The target was UPF0102 protein C8P69_1077, from bacteria.

Target sequence: MRREADPRRTAAVARGRVAEGFAMLLLLAKGYRILARRWRGAGAEIDIIARRGDVVVFVEVKARASMDLAELALAAPQRRRITAAADAYLARHPHQARGHRRYDMILVSQGGWPRHIEGAFDADV

Starting nanobody (VHH), numbered sequentially along the chain: QLQLVESGGGLVQAGGSMRLSCAASRNSDEYHSGWHRQAPGKQRELVAKIRWWIEFDADSVKGRFTISRDNTKNTVYLQMNSLKVEDTAVYYCAAKNMRFYYEYWGQGTQVTVSS

Predicted structure:
Amino acid sequence: MRREADPRRTAAVARGRVAEGFAMLLLLAKGYRILARRWRGAGAEIDIIARRGDVVVFVEVKARASMDLAELALAAPQRRRITAAADAYLARHPHQARGHRRYDMILVSQGGWPRHIEGAFDADV
Amino acid sequence: QLQLVESGGGLVQAGGSMRLSCAASRNSDEYHSGWHRQAPGKQRELVAKIRWWIEFDADSVKGRFTISRDNTKNTVYLQMNSLKVEDTAVYYCAAKNMRFYYEYWGQGTQVTVSS
Repeated sequence: MRREADPRRTAAVARGRVAEGFAMLLLLAKGYRILARRWRGAGAEIDIIARRGDVVVFVEVKARASMDLAELALAAPQRRRITAAADAYLARHPHQARGHRRYDMILVSQGGWPRHIEGAFDADV
Repeated sequence: QLQLVESGGGLVQAGGSMRLSCAASRNSDEYHSGWHRQAPGKQRELVAKIRWWIEFDADSVKGRFTISRDNTKNTVYLQMNSLKVEDTAVYYCAAKNMRFYYEYWGQGTQVTVSS
């Protein structure tokens, strides 16, 4: 009996991994050091965790046809999950909690250059 | 330097409405803008925060206060409806740049809600 992955789901996963590859290369080119990829904790996953100098960044990668910021919004539940996962990461890596933390987004579209949105949201209260 | 000027405060009856404005001296779309308030004898608290989308709304004001932004005017608004006496406070506008970690504050505007 055959088992077959859904082609649409497999294509979506492949696009996401390609987008993460471009995002990682962009971060490396900007002088970031990659600390983790697809890090899981607190019931969520962070696509890329990186550091440059005094800033640790938690990066969400979006593979989108549109670069319109209004269409690229992170919903509040997703922002809370990312923040909780970031807290879990830093609890396990306390040396990375020094300095500032930032939540970034990298937008990757077909045929265009990636767009790096520094401080896509601010989780401070 | 970014300068922030609040306006729109004053005296209002309980149940009334008021809109606060925060005008920035230059383009502020890279900033996370927010409204804070400080009631007499209390600590300053964050009320709402926005950049491209609403990032925070305090539970005490949900459904009554709405933060919004007009980038063509470099202005952030706080629409306050169904005002209560406990909303009486000095309201401060703030803008935070996450790239350089600077935070700018206005001088504050008094909101007084009378019963």

None of these binders was made or assayed, so all structures and effects on binding are predictions.

The first variant, Tyr101Phe in the binder's CDR3, outperformed the starting design in silico and became the running best. Both rings lay against the target's Val55 and His100. The contacts alone did not explain the gain, though a ring without a hydroxyl may better suit the nonpolar surface of the valine.

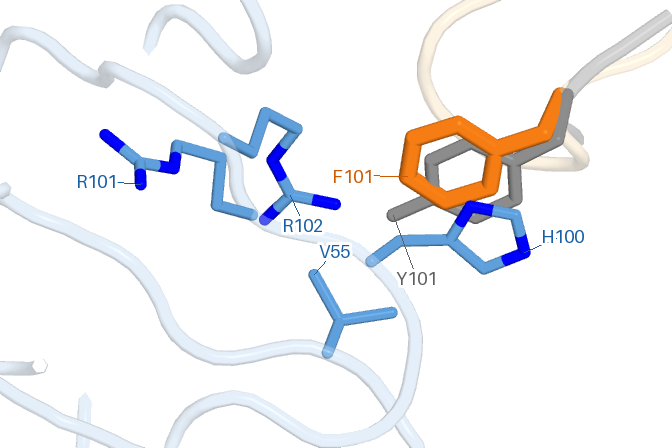
Tyr101Phe, with the old side chain in gray, the new one in orange, and target residues Val55, His100, Arg101 and Arg102 in blue. The close-ups each come from a single predicted structure, whose polar contacts are dashed; the text goes by what most predictions agree on, which may be fewer bonds.

With Phe101Met, computed binding went down, so phenylalanine stayed. Methionine still reached the target's His100 but no longer touched Val55, while elsewhere the binder's Trp53 picked up target Leu72. A flexible chain probably covered the Val55 and His100 patch less well than a flat ring did.

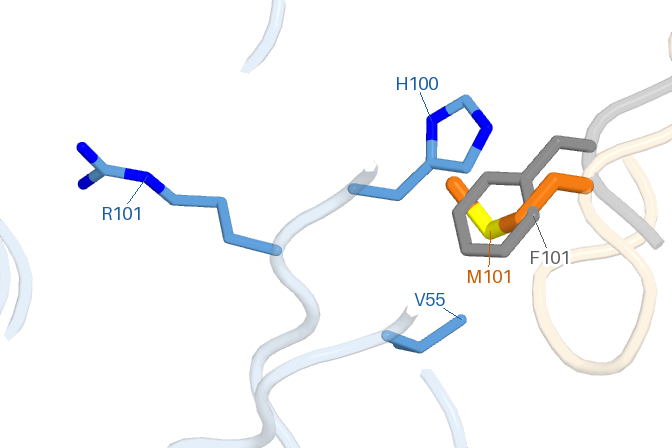
Phe101Met beside target residues Val55, His100 and Arg101.

Arg51Lys/Arg99Asn was predicted to be strongly deleterious. In the running best, Arg51 of CDR2 hydrogen-bonded to the backbone of the target's Glu118 and Gly119, and Arg99 of CDR3 formed a salt bridge with that same glutamate. The variant could not be placed reliably on the target. Shorter side chains may have failed to reach these partners, but the effects of the two swaps could not be separated.

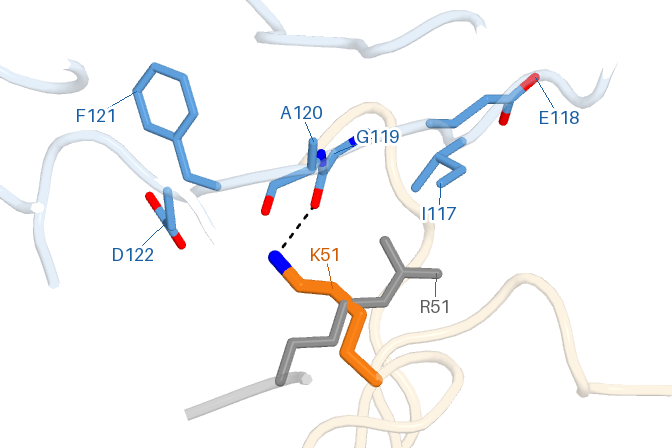
Arg51Lys with the target stretch from Ile117 to Asp122.

Trp52Asp/Phe101Tyr underperformed badly in silico and gave no trustworthy complex. Trp52 of CDR2 had rested on the target's Leu69 and Ile117, hydrophobic residues that would be poor partners for a small, charged aspartate. The second swap undid the earlier gain beside target Val55 and His100, so both may have contributed.

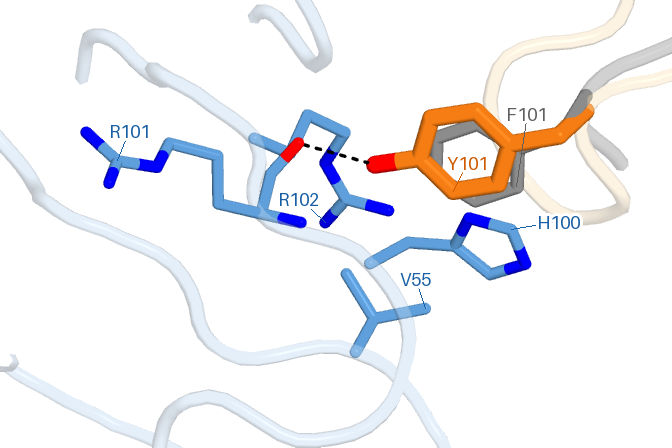
Phe101Tyr near target residues Val55, His100, Arg101 and Arg102.

For Trp52Asp/Arg99Gly, computed binding fell sharply, and the binding mode was left uncertain. The swaps removed both the indole that met the target's Leu69 and Ile117 and the positive charge that paired with its Glu118. Aspartate at binder position 52 was common to this variant and the previous one, which made it a suspect, although it was not tried alone.

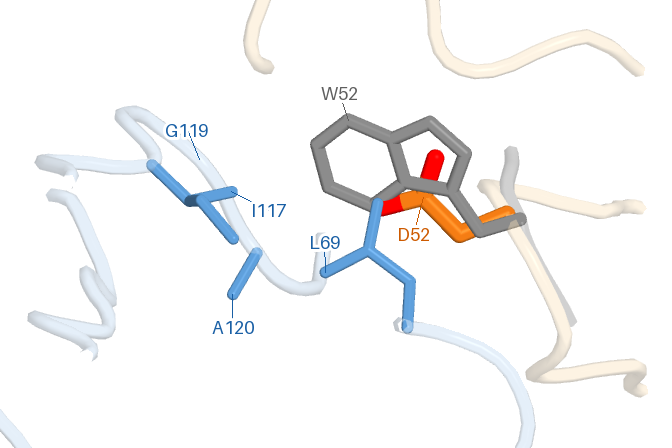
Trp52Asp, laid onto the earlier design's pose, with target residues Leu69, Ile117, Gly119 and Ala120.

Arg99Gln was predicted to be neutral and was not carried forward. The salt bridge to the target's Glu118 disappeared, and glutamine only grazed that residue and target Arg102. The charge pair therefore seemed to add little, perhaps because its attraction was offset by the cost of removing water and ordering a long side chain.

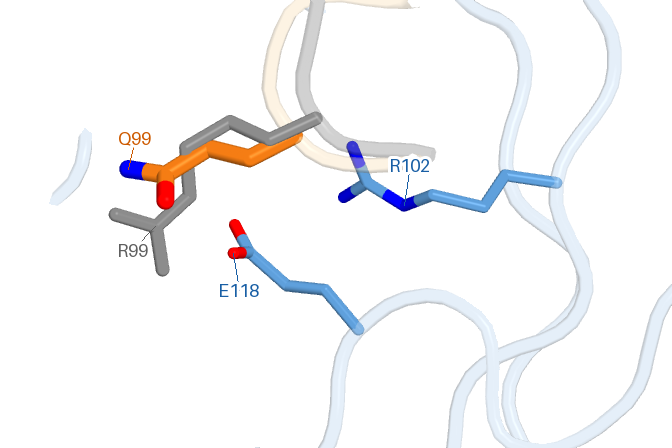
Arg99Gln with target residues Arg102 and Glu118.

Lys96Arg, in CDR3, left computed binding about level, and lysine was retained. Either side chain formed salt bridges with Asp122 and Asp124 in a loop of the target. A positive charge apparently served equally well in either shape.

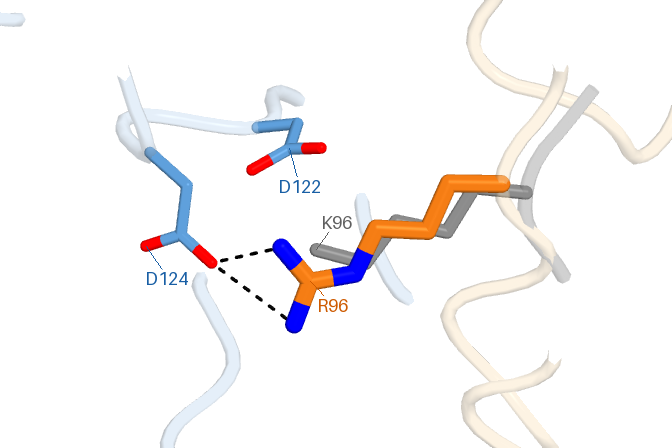
Lys96Arg with target residues Asp122 and Asp124.

The CDR2 swap Glu55Phe underperformed the running best in silico. Glutamate had leaned against the target's Phe121, whereas the new ring found no lasting partner. The binder's Lys49 also lost its packing against target Asp122, and its Lys96 lost the salt bridges to Asp122 and Asp124. New contacts from binder Trp52 to target Arg115 and from binder Trp53 to target Ile117 evidently did not compensate for the disturbance along the acidic loop.

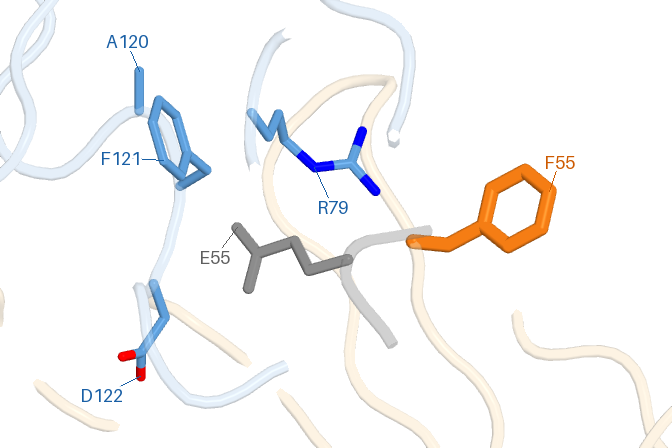
Glu55Phe with target residues Arg79, Ala120, Phe121 and Asp122.

With Trp53Tyr/Arg99Thr, computed binding went up, and both swaps entered the running best. In CDR2, Tyr53 kept the tryptophan's contact with target Ala73, added one with Arg79, and hydrogen-bonded to the backbone of Ala120. In CDR3, Thr99 replaced the salt bridge to target Glu118 with a hydrogen bond and close packing. The binder's Trp52 also gained target Leu72. Either new hydroxyl-bearing side chain could have helped, and neither could be credited alone.

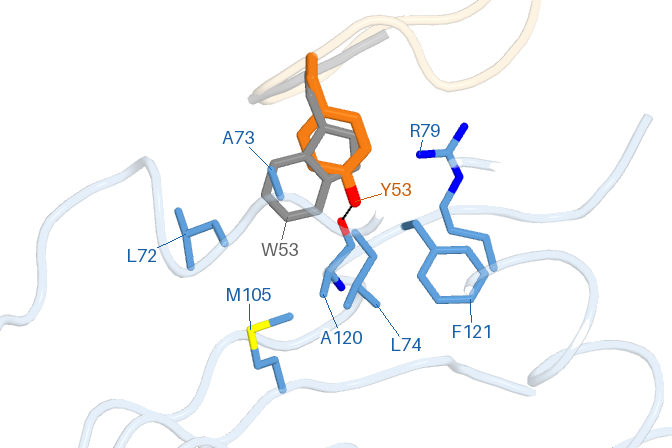
Trp53Tyr among target residues including Leu72, Ala73, Arg79 and Ala120.

Lys96Arg/Thr99Gly was predicted to be highly deleterious, with no dependable bound structure. The binder's Lys96 had paired with target Asp122 and Asp124, and its Thr99 with target Glu118. Since Lys96Arg had been neutral in an earlier background, suspicion fell on the glycine, which removed a hydrogen-bonding side chain and may have loosened CDR3. An effect of the combination remained possible.

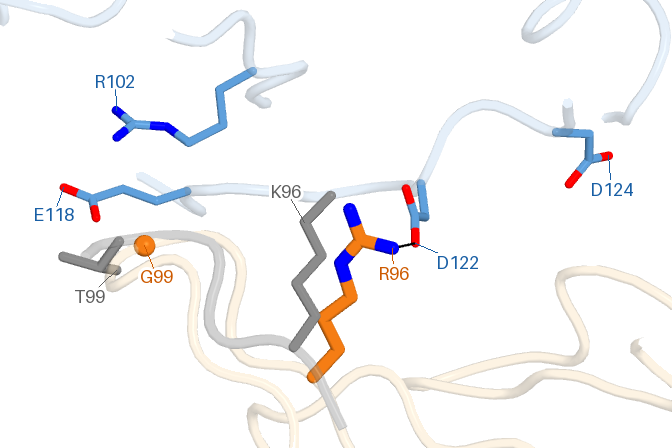
Lys96Arg/Thr99Gly with target residues Arg102, Glu118, Asp122 and Asp124.

Computed binding dropped steeply for Lys49Asn/Met98Trp, whose position on the target was unresolved. Lys49 of CDR2 had formed a salt bridge with target Asp122 and a hydrogen bond to the backbone of Asp124. Met98 of CDR3 had nestled among the target's Arg102, Gly119 and Asp122, with its own backbone hydrogen-bonded to Arg102. The lost charge, the bulk of a rigid indole, or both might have been responsible.

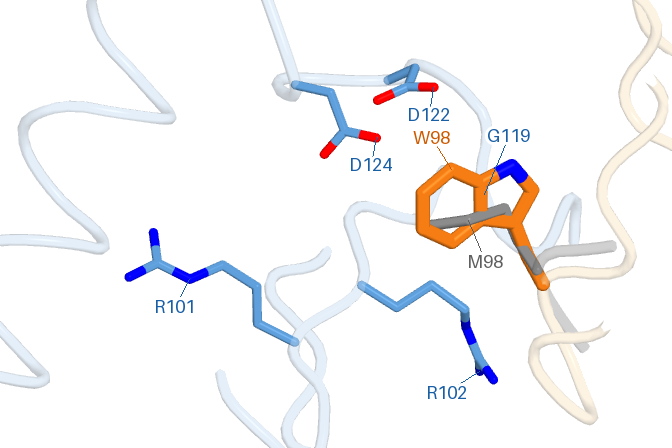
Met98Trp with target residues Arg101, Arg102, Gly119, Asp122 and Asp124.

Trp52Gly/Thr99Gly underperformed by a wide margin in silico, and no convincing complex emerged. The swaps stripped away the ring that lay on the target's Leu69 and Leu72, along with the side chain bonded to its Glu118. Glycine could also have made both binder loops more mobile.

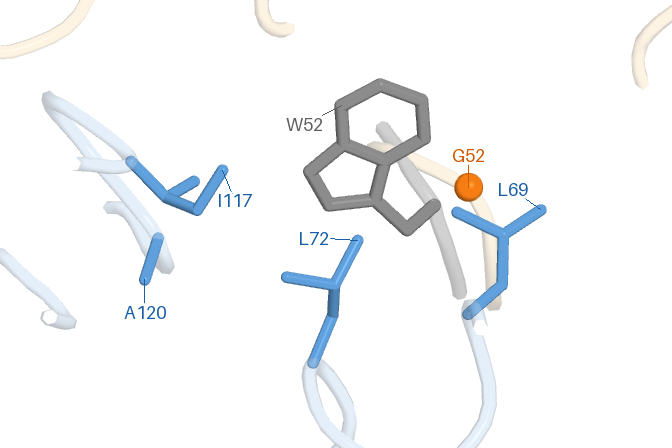
Trp52Gly from the double variant, laid onto the earlier design's pose, with target residues Leu69, Leu72, Ile117 and Ala120.

Trp52Gly on its own was predicted to be severely deleterious. Even with Thr99 intact, the binder could not be positioned with confidence, so losing the tryptophan was enough to produce a large drop. Its broad contact with the target's Leu69 and Leu72 probably acted as a hydrophobic anchor, consistent with the earlier variants carrying Trp52Asp.

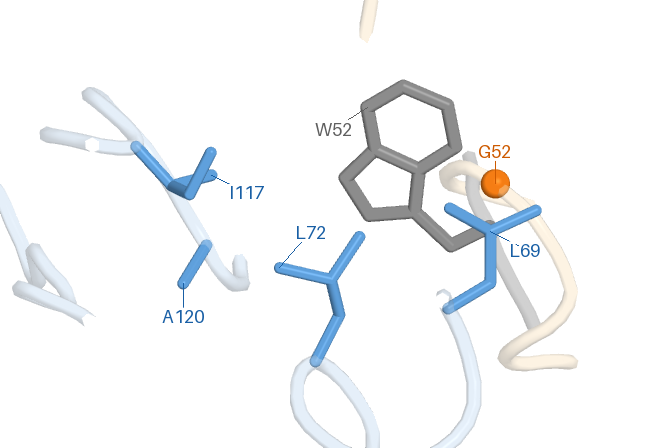
Trp52Gly alone, laid onto the earlier design's pose, with target residues Leu69, Leu72, Ile117 and Ala120.

Arg51Met was predicted to be beneficial and joined the running best. In place of arginine's hydrogen bonds to the backbone of target Glu118 and Gly119, methionine settled against the target's Phe121, Asp122 and Val125. The binder shifted as well: its Trp52 gained a hydrogen bond to the Glu118 backbone, and its Tyr53 met Leu69 and Ala70 in a target helix. Meanwhile, His32 of CDR1 lost target Phe121 and Asp122, and framework Leu46 lost target Val125. An uncharged chain may have suited the nonpolar side of this target loop, though the gain could also have come from the wider rearrangement.

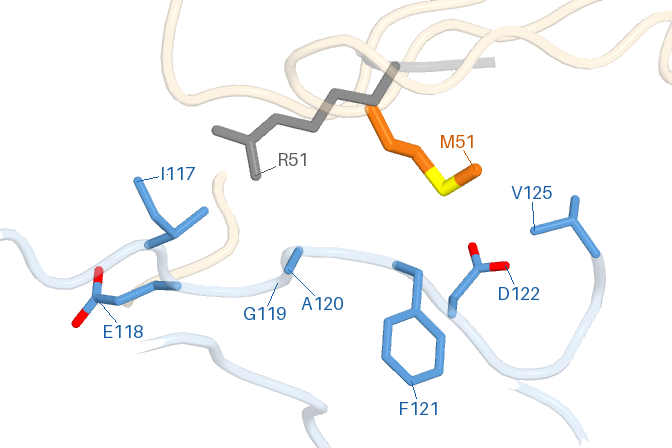
Arg51Met with target residues Ile117 through Asp122 and Val125.

Trp52Phe/Thr99Arg sent computed binding down. Phe52 still touched the target's Ile117 but lost Ala120 and the hydrogen bond to the Glu118 backbone, as might be expected of a smaller ring without an NH group. Arg99 restored the salt bridge to target Glu118 in place of threonine's hydrogen bond, and the binder's Tyr53 traded target Ala70 for Ala73. The losses at position 52 offered a plausible cause, but the swap was not isolated.

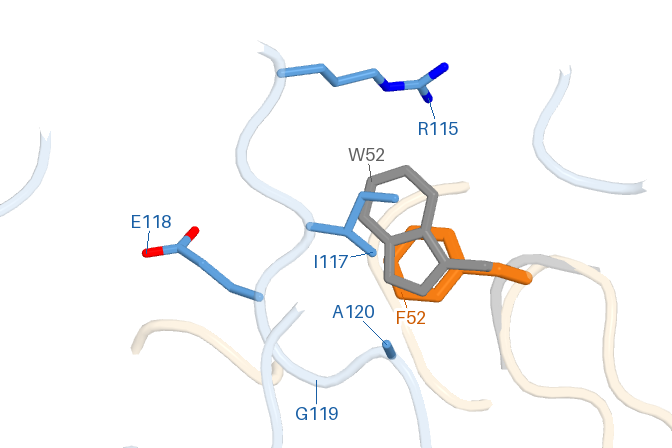
Trp52Phe with target residues Arg115, Ile117, Glu118, Gly119 and Ala120.

Phe101Tyr, now as a single swap, underperformed in silico. Phenylalanine had by this stage been touching the target's Val55, His100 and Arg102, and tyrosine lost the contact with Arg102. This agreed with the first variant and suggested that the hydroxyl was a liability on this patch both before and after the binder shifted.

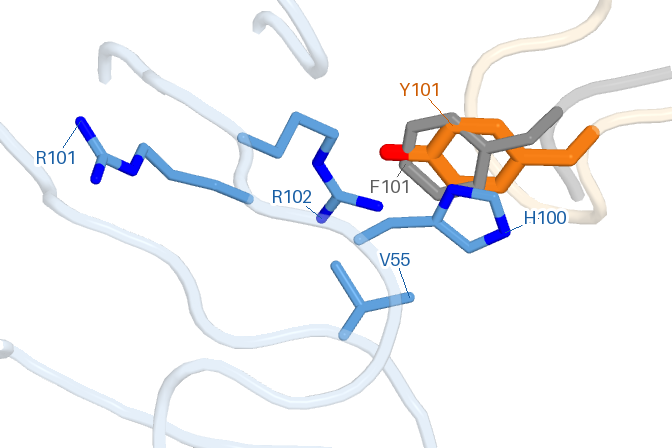
Phe101Tyr beside target residues Val55, His100, Arg101 and Arg102.

Tyr53Phe performed on a par with the running best in silico, so tyrosine stayed. Phenylalanine preserved the contacts with the target's Leu69 and Ala70 and added Ala73. In the shifted arrangement, the ring seemed to matter more than its hydroxyl.

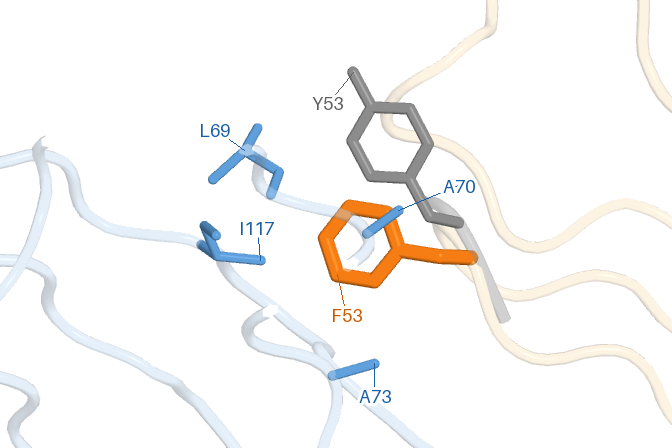
Tyr53Phe with target residues Leu69, Ala70, Ala73 and Ile117.

Phe101Gln brought a large fall in computed binding and left no reliable structure to inspect. A flexible, polar amide was presumably a poor substitute for the ring spanning the target's Val55, His100 and Arg102. Together with the tyrosine and methionine results, this pointed to a preference for a side chain that was both flat and nonpolar.

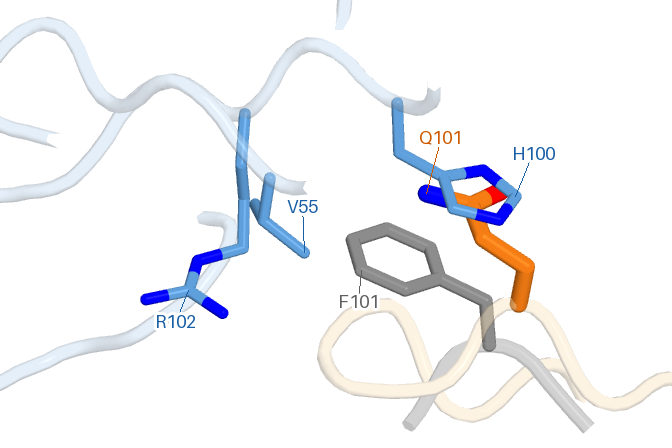
Phe101Gln, laid onto the earlier design's pose, with target residues Val55, His100 and Arg102.

His32Ala/Trp52Gly was predicted to be strongly deleterious, and its placement on the target was uncertain. The binder's His32 had touched target Gly119 and hydrogen-bonded to its backbone, while Trp52 had engaged the target's Ile117, Ala120 and Glu118 backbone. Trp52Gly alone had already caused a large drop, so the result said little about the histidine.

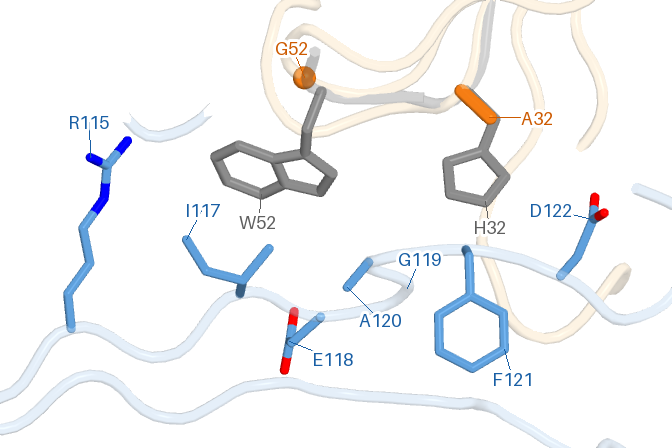
His32Ala/Trp52Gly, laid onto the earlier design's pose, with target residues Arg115 and Ile117 through Asp122.

The best design overall carried Arg51Met/Trp53Tyr/Arg99Thr/Tyr101Phe. It far outperformed the starting design in silico, and its interface was predicted with moderate confidence.

Final sequence: QLQLVESGGGLVQAGGSMRLSCAASRNSDEYHSGWHRQAPGKQRELVAKIMWYIEFDADSVKGRFTISRDNTKNTVYLQMNSLKVEDTAVYYCAAKNMTFFYEYWGQGTQVTVSS

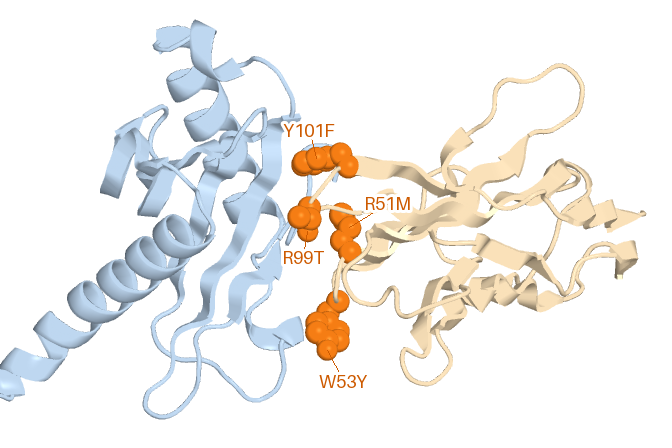
The whole final complex, with the target in pale blue, the binder in pale orange, and side chains that differ from the start as orange spheres.

The predictions favored a binder that combined nonpolar packing with polar contacts along the target stretch from Ile117 to Val125. The clearest preferences were tryptophan at binder position 52, against target Ile117 and Ala120; phenylalanine at 101, across target Val55, His100 and Arg102; and methionine over arginine at 51, against target Phe121, Asp122 and Val125. Position 53 accepted tyrosine or phenylalanine beside the target's Leu69 and Ala70. Position 99 did not appear to need a positive charge, and threonine there hydrogen-bonded to target Glu118.

The final model also paired binder Lys49 with target Asp122, binder Met98 with target Arg102 and Gly119, and binder His32 with target Gly119, although no single swap established their individual worth. The predictions argued against stripping the ring from binder position 52, putting tyrosine, methionine or especially glutamine at 101, and placing phenylalanine at 55. Aspartate or phenylalanine at 52 and glycine at 99 also looked unfavorable, but that evidence came only from paired swaps.